# Editing a nanobody against a bacterial YchJ-like protein

The starting design is a nanobody (VHH) modelled with all three CDR loops against its target, a bacterial protein containing a YchJ-like middle NTF2-like domain. All structures and outcomes here are computed predictions, untested by experiment.

Target sequence: MLTEPCPCQSKKNYQDCCQRYHKDPSKVPTTEHLLRARYTAFVYKLPNFIKQTMIEPALKAYDENFILHSPAQWKSLRILNKDKGGEFDNEGTIQFIVTCLETKESTKPFSVKENSLFKRINGFWVYEKALSIENNPISN

Starting nanobody: EVQLVESGGGVVQPGGSLRLSCVASRITYNIIFWAWYRQTPGNQRDWLATIFFRGATQYADSVKGRFTVSRDNAKNTVYLQMNSLRPEDTALYYCRDVLYDYWGQGTLVTVSS

Predicted starting complex, target first:
Amino acid sequence: MLTEPCPCQSKKNYQDCCQRYHKDPSKVPTTEHLLRARYTAFVYKLPNFIKQTMIEPALKAYDENFILHSPAQWKSLRILNKDKGGEFDNEGTIQFIVTCLETKESTKPFSVKENSLFKRINGFWVYEKALSIENNPISN
Amino acid sequence: EVQLVESGGGVVQPGGSLRLSCVASRITYNIIFWAWYRQTPGNQRDWLATIFFRGATQYADSVKGRFTVSRDNAKNTVYLQMNSLRPEDTALYYCRDVLYDYWGQGTLVTVSS
């Protein structure tokens, strides 16, 4: 088992954090756990988990080739705000920032700030759409 | 909502060149991964090229060396320079914001002798 820190920056190892949800998406208890698991799936290039955890309209944007072959290097995830999305909710939103380098050779990161809508459908948390998007180059 | 509009299509002879443009409007963010696709009738859209916000590029093998993607961030515009055009390049050409799945309406390129 990998003992490396989880990319989602929960301060847990991957095996004790997002890996359990990558093995079984039905076990995701909250929107925060889903967001962390989806972020980590982009880092580890796990297209099946990404596809299984989205619905329309977000599902139209699912792009397996981008997930597997993009040179982007996802560097950090920071959660800014949450509304609902707990174990007993059926919907919720999360505002977050991710940073990335566009390629392995890039030295200047880029930030994406998004407010995302999530729903519980048939017992599963899924990503539905972005409610707002901002992004900016980071000058370091 | 975000609107992407392609232009620059037309009729050209084999071996000729065209430059396509795609302008983004009604946008409140930067397009990080801006891509070009093309489609022939009855087929799926084929990816051609992607340009990243700071200018890194990727190309499909079928167009590498003939097509060049570039962007002007101040004008919210992406370009596709197409050289050494062949009859099989005849298609409807689309630009796309990859992360958020916005598409333009397409611009037609016809390569015929």
């Amino acid at each position: 088992m990998l003992t490396e820190p989880c990319p989602c920056q929960s301060k847990k190892n991957y095996q004790d954090c997002c890996q359990r949800y990558h093995k079984d998406p039905s076990k995701v208890p909250t929107t925060e756990h889903l967001l962390r698991a989806r972020y980590t799936a982009f880092v580890y290039k796990l297209p099946n988990f990404i596809k299984q955890t989205m619905i329309e309209p977000a599902l139209k944007a699912y792009d397996e080739n981008f997930i597997l072959h993009s040179p982007a290097q996802w560097k950090s995830l920071r959660i800014l705000n949450k509304d609902k999305g707990g174990e007993f909710d059926n919907e919720g939103t999360i505002q977050f920032i991710v940073t990335c380098l566009e390629t392995k050779e890039s030295t200047k990161p880029f930030s994406v700030k998004e407010n995302s809508l999530f729903k519980r459908i048939n017992g599963f948390w899924v990503y539905e759409k972005a409610l707002s998007i901002e992004n900016n180059p980071i000058s370091n | 909502e975000v609107q992407l509009v392609e232009s620059g299509g037309g009729v050209v002879q084999p071996g000729g060149s065209l430059r396509l443009s795609c302008v983004a409007s009604r946008i409140t963010y930067n397009i990080i991964f801006w891509a070009w696709y093309r489609q022939t009738p009855g087929n799926q859209r084929d990816w051609l090229a992607t340009i990243f916000f700071r200018g890194a590029t990727q190309y499909a093998d079928s167009v590498k060396g003939r097509f060049t993607v570039s962007r002007d961030n101040a004008k919210n515009t992406v370009y596709l320079q197409m050289n050494s055009l062949r009859p099989e390049d005849t298609a409807l050409y689309y630009c796309r914001d990859v992360l958020y799945d916005y598409w333009g309406q397409g611009t037609l390129v016809t390569v015929s002798s």

Residues are numbered sequentially along each chain, not by an antibody scheme.

In CDR1, the binder's Y29 rests on target I133, N30 hydrogen-bonds to N135, I32 meets F110 and N135, and F33 lies against F66 and A72. In CDR2, F52, F53, R54 and Q58 cover a surface that includes target P71, E102, K108 and P137. In CDR3, R96 forms a salt bridge with target D63, V98 and L99 contact F66, Y100 reaches E114 and I133, and D101 sits beside K60 and A61.

Each trial edits the working design, the best so far, and is compared with it.

## Trial 1: F to R at position 52, R to E at 54, Y to M at 100

This variant ranks worse and is set aside. The model cannot place it reliably, so only the old contacts offer clues. Binder F52 lies against target P71 and E102, R54 hydrogen-bonds to the backbone of K108 and P109, and Y100 bonds to E114. A glutamate at 54 might be repelled by target E102, but any of the edits could be responsible.

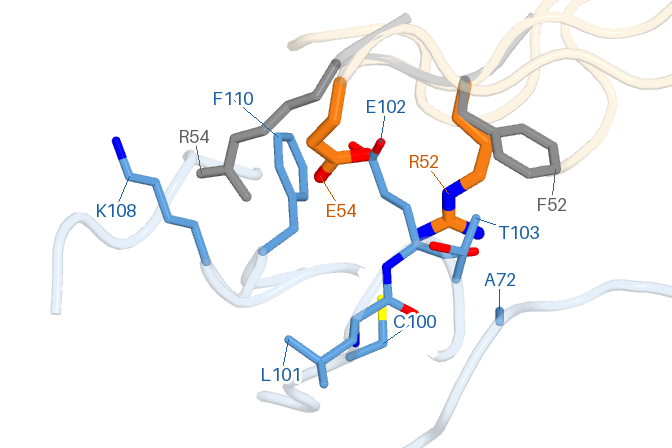
R to E at 54 and F to R at 52, overlaid on the earlier pose near target A72, E102, K108 and F110, with old side chains gray, new ones orange and target residues blue. Only one of the repeated predictions is pictured each time, with dashes for its possible hydrogen bonds; the text follows the consensus of the predictions, so the two can differ.

## Trial 2: N to R at position 30, L to I at 99

Predicted affinity is lower, and the edits are dropped. No dependable pose emerges. The short amide of binder N30 hydrogen-bonds to target N135, a geometry that a long arginine may not reproduce. Isoleucine branches closer to the backbone than leucine, which could also disturb the contact between CDR3 and target F66.

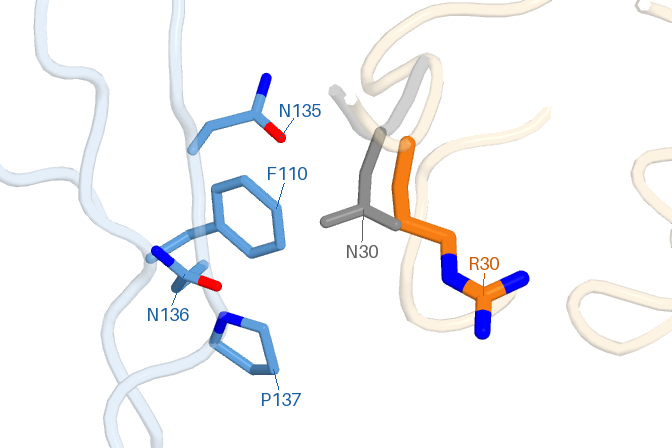
N to R at 30, overlaid on the earlier pose beside target F110, N135 and P137.

## Trial 3: N to Q at position 30, F to R at 52, F to K at 53

Computed binding goes down, leaving the working design unchanged. The variant's placement is uncertain. Binder F52 and F53 lie against target P71 and P137, respectively, and flexible cations may cover these nonpolar rings poorly. Glutamine also moves the amide at 30 farther out, possibly straining its bonds to target N135.

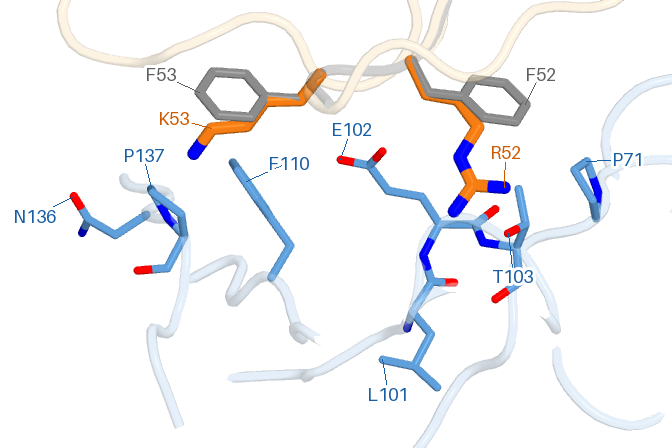
F to R at 52 and F to K at 53, overlaid on the earlier pose near target P71, E102 and P137.

## Trial 4: R to Y at position 54

The edit ranks better, and Y54 enters the working design. Tyrosine keeps the backbone hydrogen bond to target E102 and the contacts with E102, K108 and P137, while adding F110. Arginine's bonds to the backbone of K108 and P109 disappear. In CDR1, binder Y29 gains contact with target N135 as N30 loses a bond to it. The ring probably helps by covering nonpolar surface and removing a positive charge beside target K108.

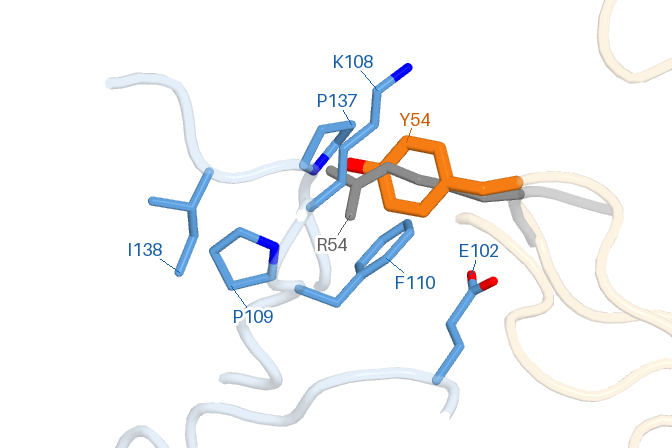
R to Y at 54, among target E102, K108, P109, F110 and P137.

## Trial 5: F to D at position 33, D to G at 101

The result is a large predicted loss, and neither edit is kept. No trustworthy pose is found. In the working design, binder F33 nestles against target F66, A72 and W74, a hydrophobic patch where burying a carboxylate should be costly. Glycine at 101 also removes the side chain beside target K60 and A61, so the cause cannot be isolated.

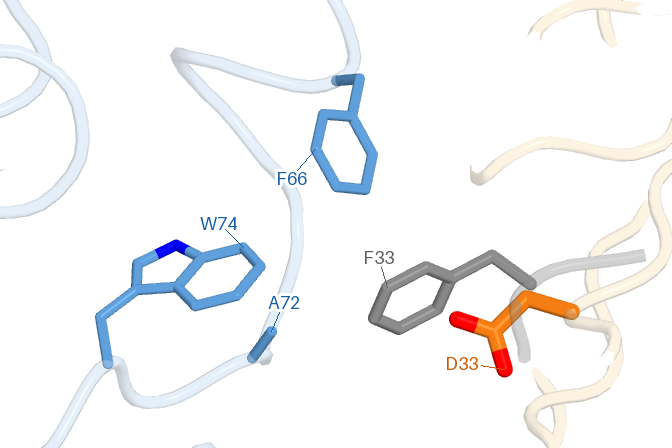
F to D at 33, overlaid on the earlier pose against target F66, A72 and W74.

## Trial 6: R to W at position 96

This single edit ranks far worse and is discarded. Binder R96 forms a salt bridge with target D63, and with tryptophan there the model no longer settles on a pose. The indole is bulky and uncharged, so the likely cause is the missing charge pair, crowding, or both.

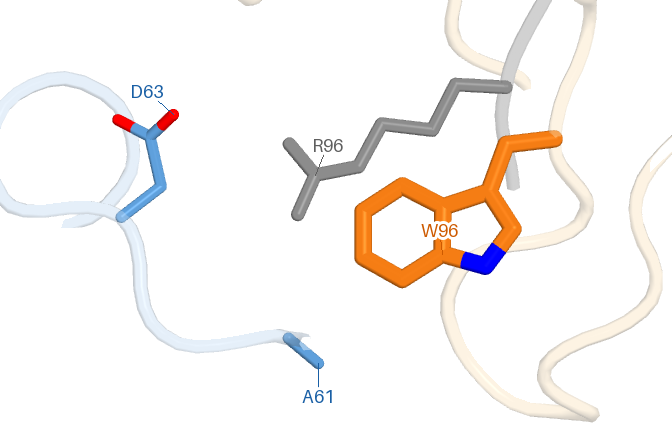
R to W at 96, beside target A61 and D63.

## Trial 7: Y to H at position 29, F to Y at 33

Predicted affinity is about the same, so the working design stands. Binder H29 only grazes target N135, whereas tyrosine contacts both I133 and N135. Y33 keeps target F66 and trades A72 and W74 for F110. Elsewhere, binder A56 gains a backbone hydrogen bond to target E102, while F53 and Y54 lose F110 and N30 loses a bond to N135. These gains and losses may roughly cancel.

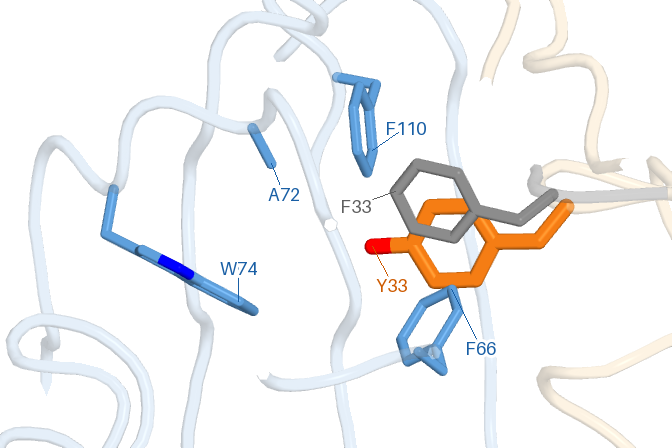
F to Y at 33, among target F66, A72, W74 and F110.

## Trial 8: I to L at position 32, Q to S at 58, Y to F at 100

Computed binding goes up sharply, and all three edits are carried forward. Binder L32 retains target F110 and N135 and also reaches P137. S58 gives up glutamine's hydrogen bond to the backbone of target H69 and only skims H69 and P71. F100 stays on target I133 but lacks the hydroxyl that bonded to E114.

The pose also shifts. Binder F33 gains target F110, and framework W47 makes a backbone hydrogen bond to D63, although binder D46 now sits near that same negative charge. Y29 loses most of its contact, and N30 loses a bond to target N135. A better overall fit may outweigh the lost bonds, but no single edit can be credited.

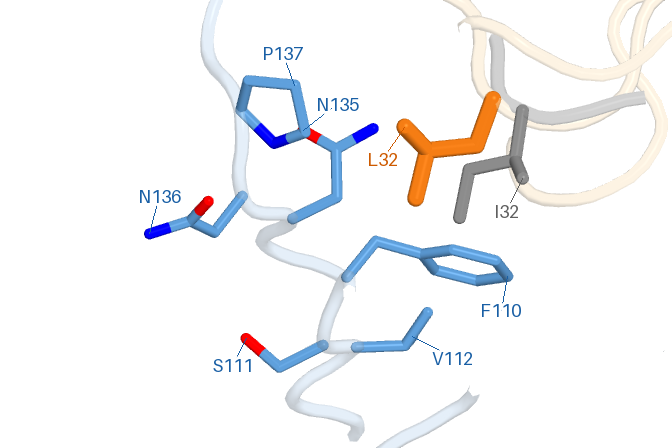
I to L at 32, near target F110, V112, N135 and P137.

## Trial 9: L to W at position 32, Y to S at 59

The pair is computed to be unfavorable and is not kept. Binder W32 still meets target F110 but loses leucine's contacts with N135 and P137, suggesting that the large ring fits this space less well. Position 59 only brushes target H69 before and after, though serine could affect the nanobody's own structure.

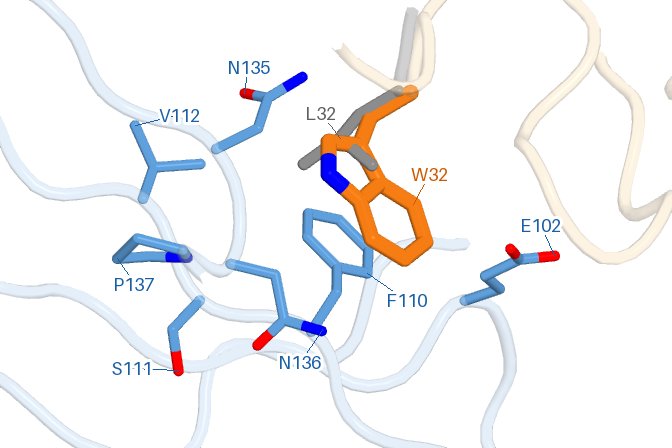
L to W at 32, near target F110, N135 and P137.

## Trial 10: F to G at position 52, F to I at 53, G to A at 55

Predicted affinity is much lower, and the working design stays. The variant has no reliable placement. Glycine removes the side chain that spans target P71, A72, E102 and F110. Binder F53 and G55 both hydrogen-bond to target E102 through their backbones, and a branched isoleucine or an added methyl group could distort that turn.

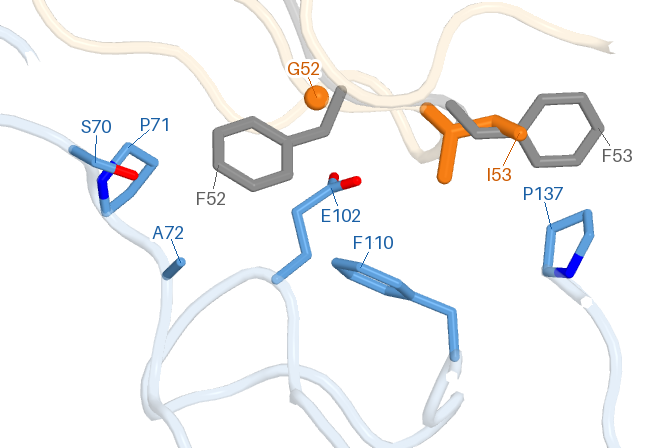
F to G at 52 and F to I at 53, near target P71, A72, E102, F110 and P137.

## Trial 11: F to R at position 52, D to E at 101

This combination ranks far worse and is dropped. Its pose is unresolved. Binder D101 makes only a glancing contact with target K60, and glutamate preserves its charge. Arginine at 52 is therefore the likelier cause: although target E102 is close, the charge would sit among nonpolar P71, A72 and F110.

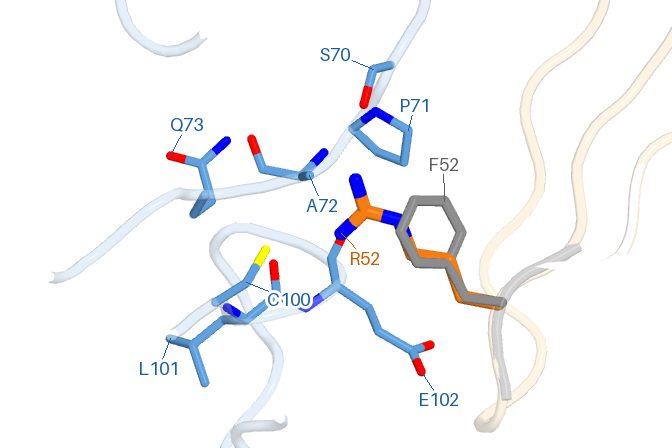
F to R at 52, overlaid on the earlier pose beside target P71, A72 and E102.

## Trial 12: Y to N at position 29, L to Y at 32, F to R at 52

Computed binding goes down steeply, and none of the edits is retained. The model cannot dock the variant with confidence. Binder Y29 has little contact to lose, but tyrosine at 32 may crowd target F110 and N135. Every variant with R52 has ranked worse, though always with other edits present.

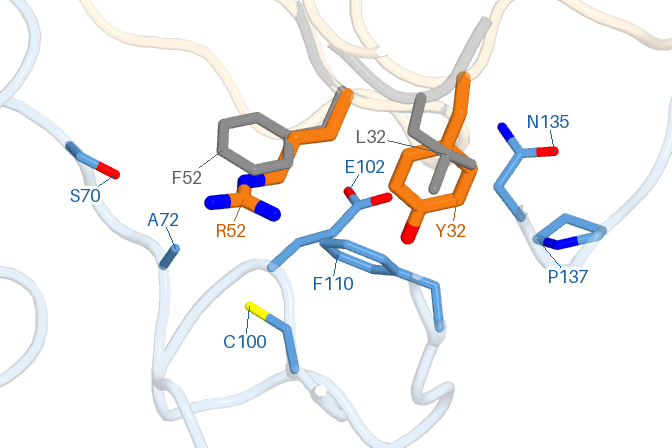
L to Y at 32 and F to R at 52, overlaid on the earlier pose near target A72, E102, F110 and N135.

## Trial 13: T to F at position 50, V to Y at 98

The pair brings a predicted gain and joins the working design. Binder F50 contacts target N65 as well as the F66 that threonine touches. Y98, like valine, lies against F66, and binder F33 gains it too. At target D63, framework Y37 supplies a hydrogen bond as W47 loses its own, and binder D46 is no longer close. Fuller burial of F66 and less charge repulsion may both contribute.

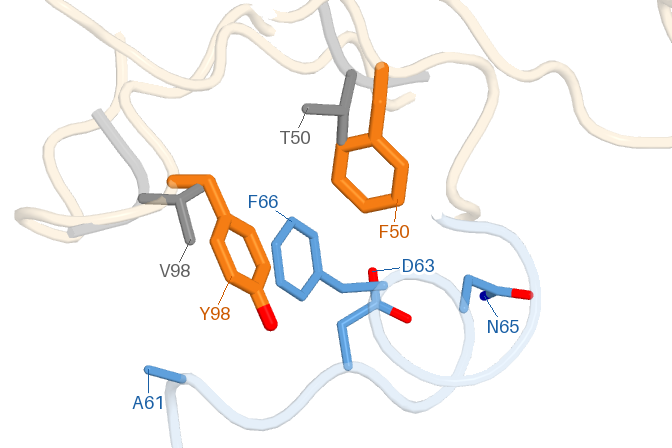
T to F at 50 and V to Y at 98, around target D63, N65 and F66.

## Trial 14: Y to F at position 54, F to P at 100

The variant ranks about the same and is not adopted. Binder F54 keeps the backbone hydrogen bond to target E102 and the contacts with E102, K108 and P137. P100 still touches target I133, and neighboring L99 gains a backbone hydrogen bond to N135. An aromatic ring at 100 appears dispensable in this setting.

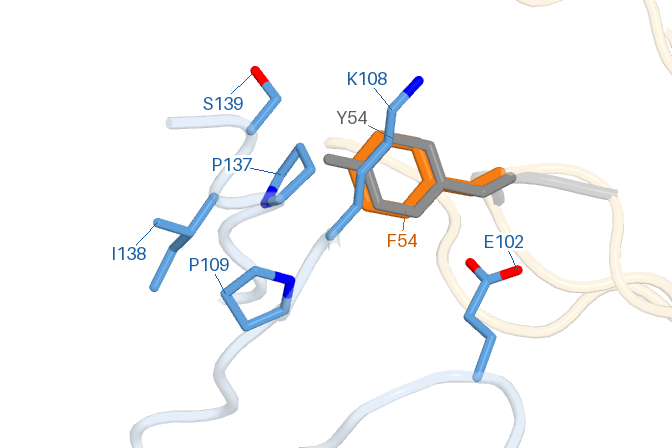
Y to F at 54, beside target E102, K108 and P137.

## Trial 15: F to L at position 52, F to N at 53, Y to V at 98

Predicted affinity is higher, and all three edits are kept. Binder L52 holds target P71, A72 and E102 but releases F66 and F110. N53 keeps the backbone hydrogen bond to E102 and moves from P137 to F110. The restored V98 still contacts target F66. Meanwhile binder F33 reaches target W74 and F50 extends to H69 and S70, while N30 loses P137. Smaller side chains may let the remaining rings settle closer, though the edits' separate effects are unknown.

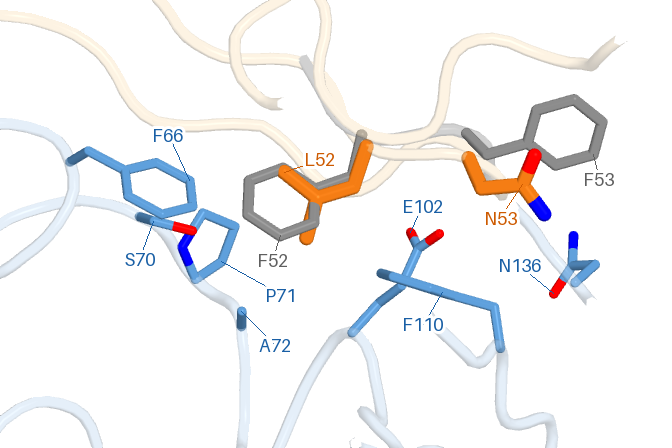
F to L at 52 and F to N at 53, near target F66, P71, A72, E102 and F110.

## Trial 16: Y to F at position 54

Computed binding is essentially unchanged, and the working design keeps Y54. Phenylalanine loses the hydrogen bond to the backbone of target P109 but preserves the binder's backbone bond to E102 and the contacts with E102, K108 and F110. Tested alone, the edit suggests that the ring matters more than its hydroxyl.

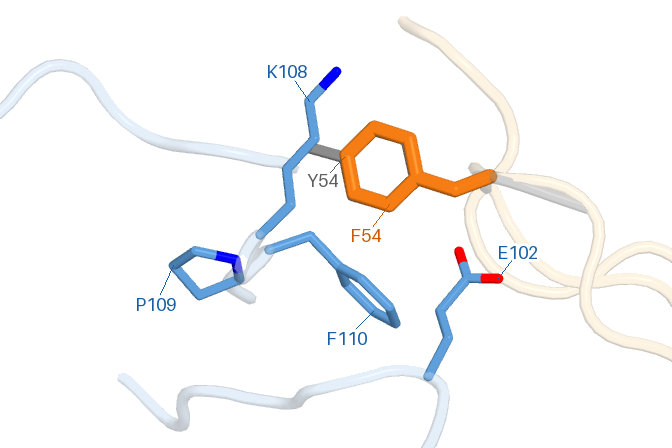
Y to F at 54, among target E102, K108, P109 and F110.

## The final design and what the target favors

The best design is the one from trial 15. It ranks far better than the start and has a confidently predicted interface. Its changed residues are L32, F50, L52, N53, Y54, S58 and F100.

Final nanobody: EVQLVESGGGVVQPGGSLRLSCVASRITYNILFWAWYRQTPGNQRDWLAFILNYGATSYADSVKGRFTVSRDNAKNTVYLQMNSLRPEDTALYYCRDVLFDYWGQGTLVTVSS

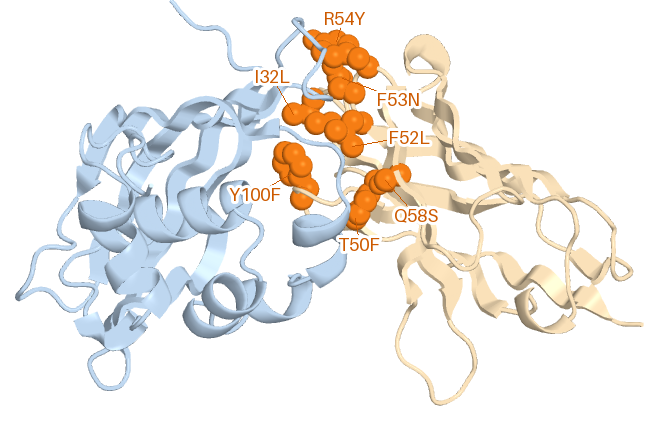
The whole final complex, with the target pale blue, the binder pale orange and side chains that differ from the start as orange spheres.

The predictions favor nonpolar coverage of target F66, P71, A72, W74 and F110. The best design provides it with aromatic rings at binder positions 33 and 50, leucines at 32 and 52, and valine at 98. An aromatic residue at 54, either tyrosine or phenylalanine, suits the surface formed by target E102, K108 and F110. A nonpolar residue at 100 suffices against target I133.

Polar contacts frame this core. The predictions favor keeping binder R96 paired with target D63, supported by framework Y37. The best design also retains a CDR2 turn whose backbone at 53 to 56 bonds to target E102, N30 against target N135, and D101 in a salt bridge with target K60.

The clearest edit to avoid is tryptophan at 96. Variants with a charge at 33 or 52, glycine at 52, a large ring at 32 or a longer side chain at 30 also rank worse, although each carries other edits that may share the blame.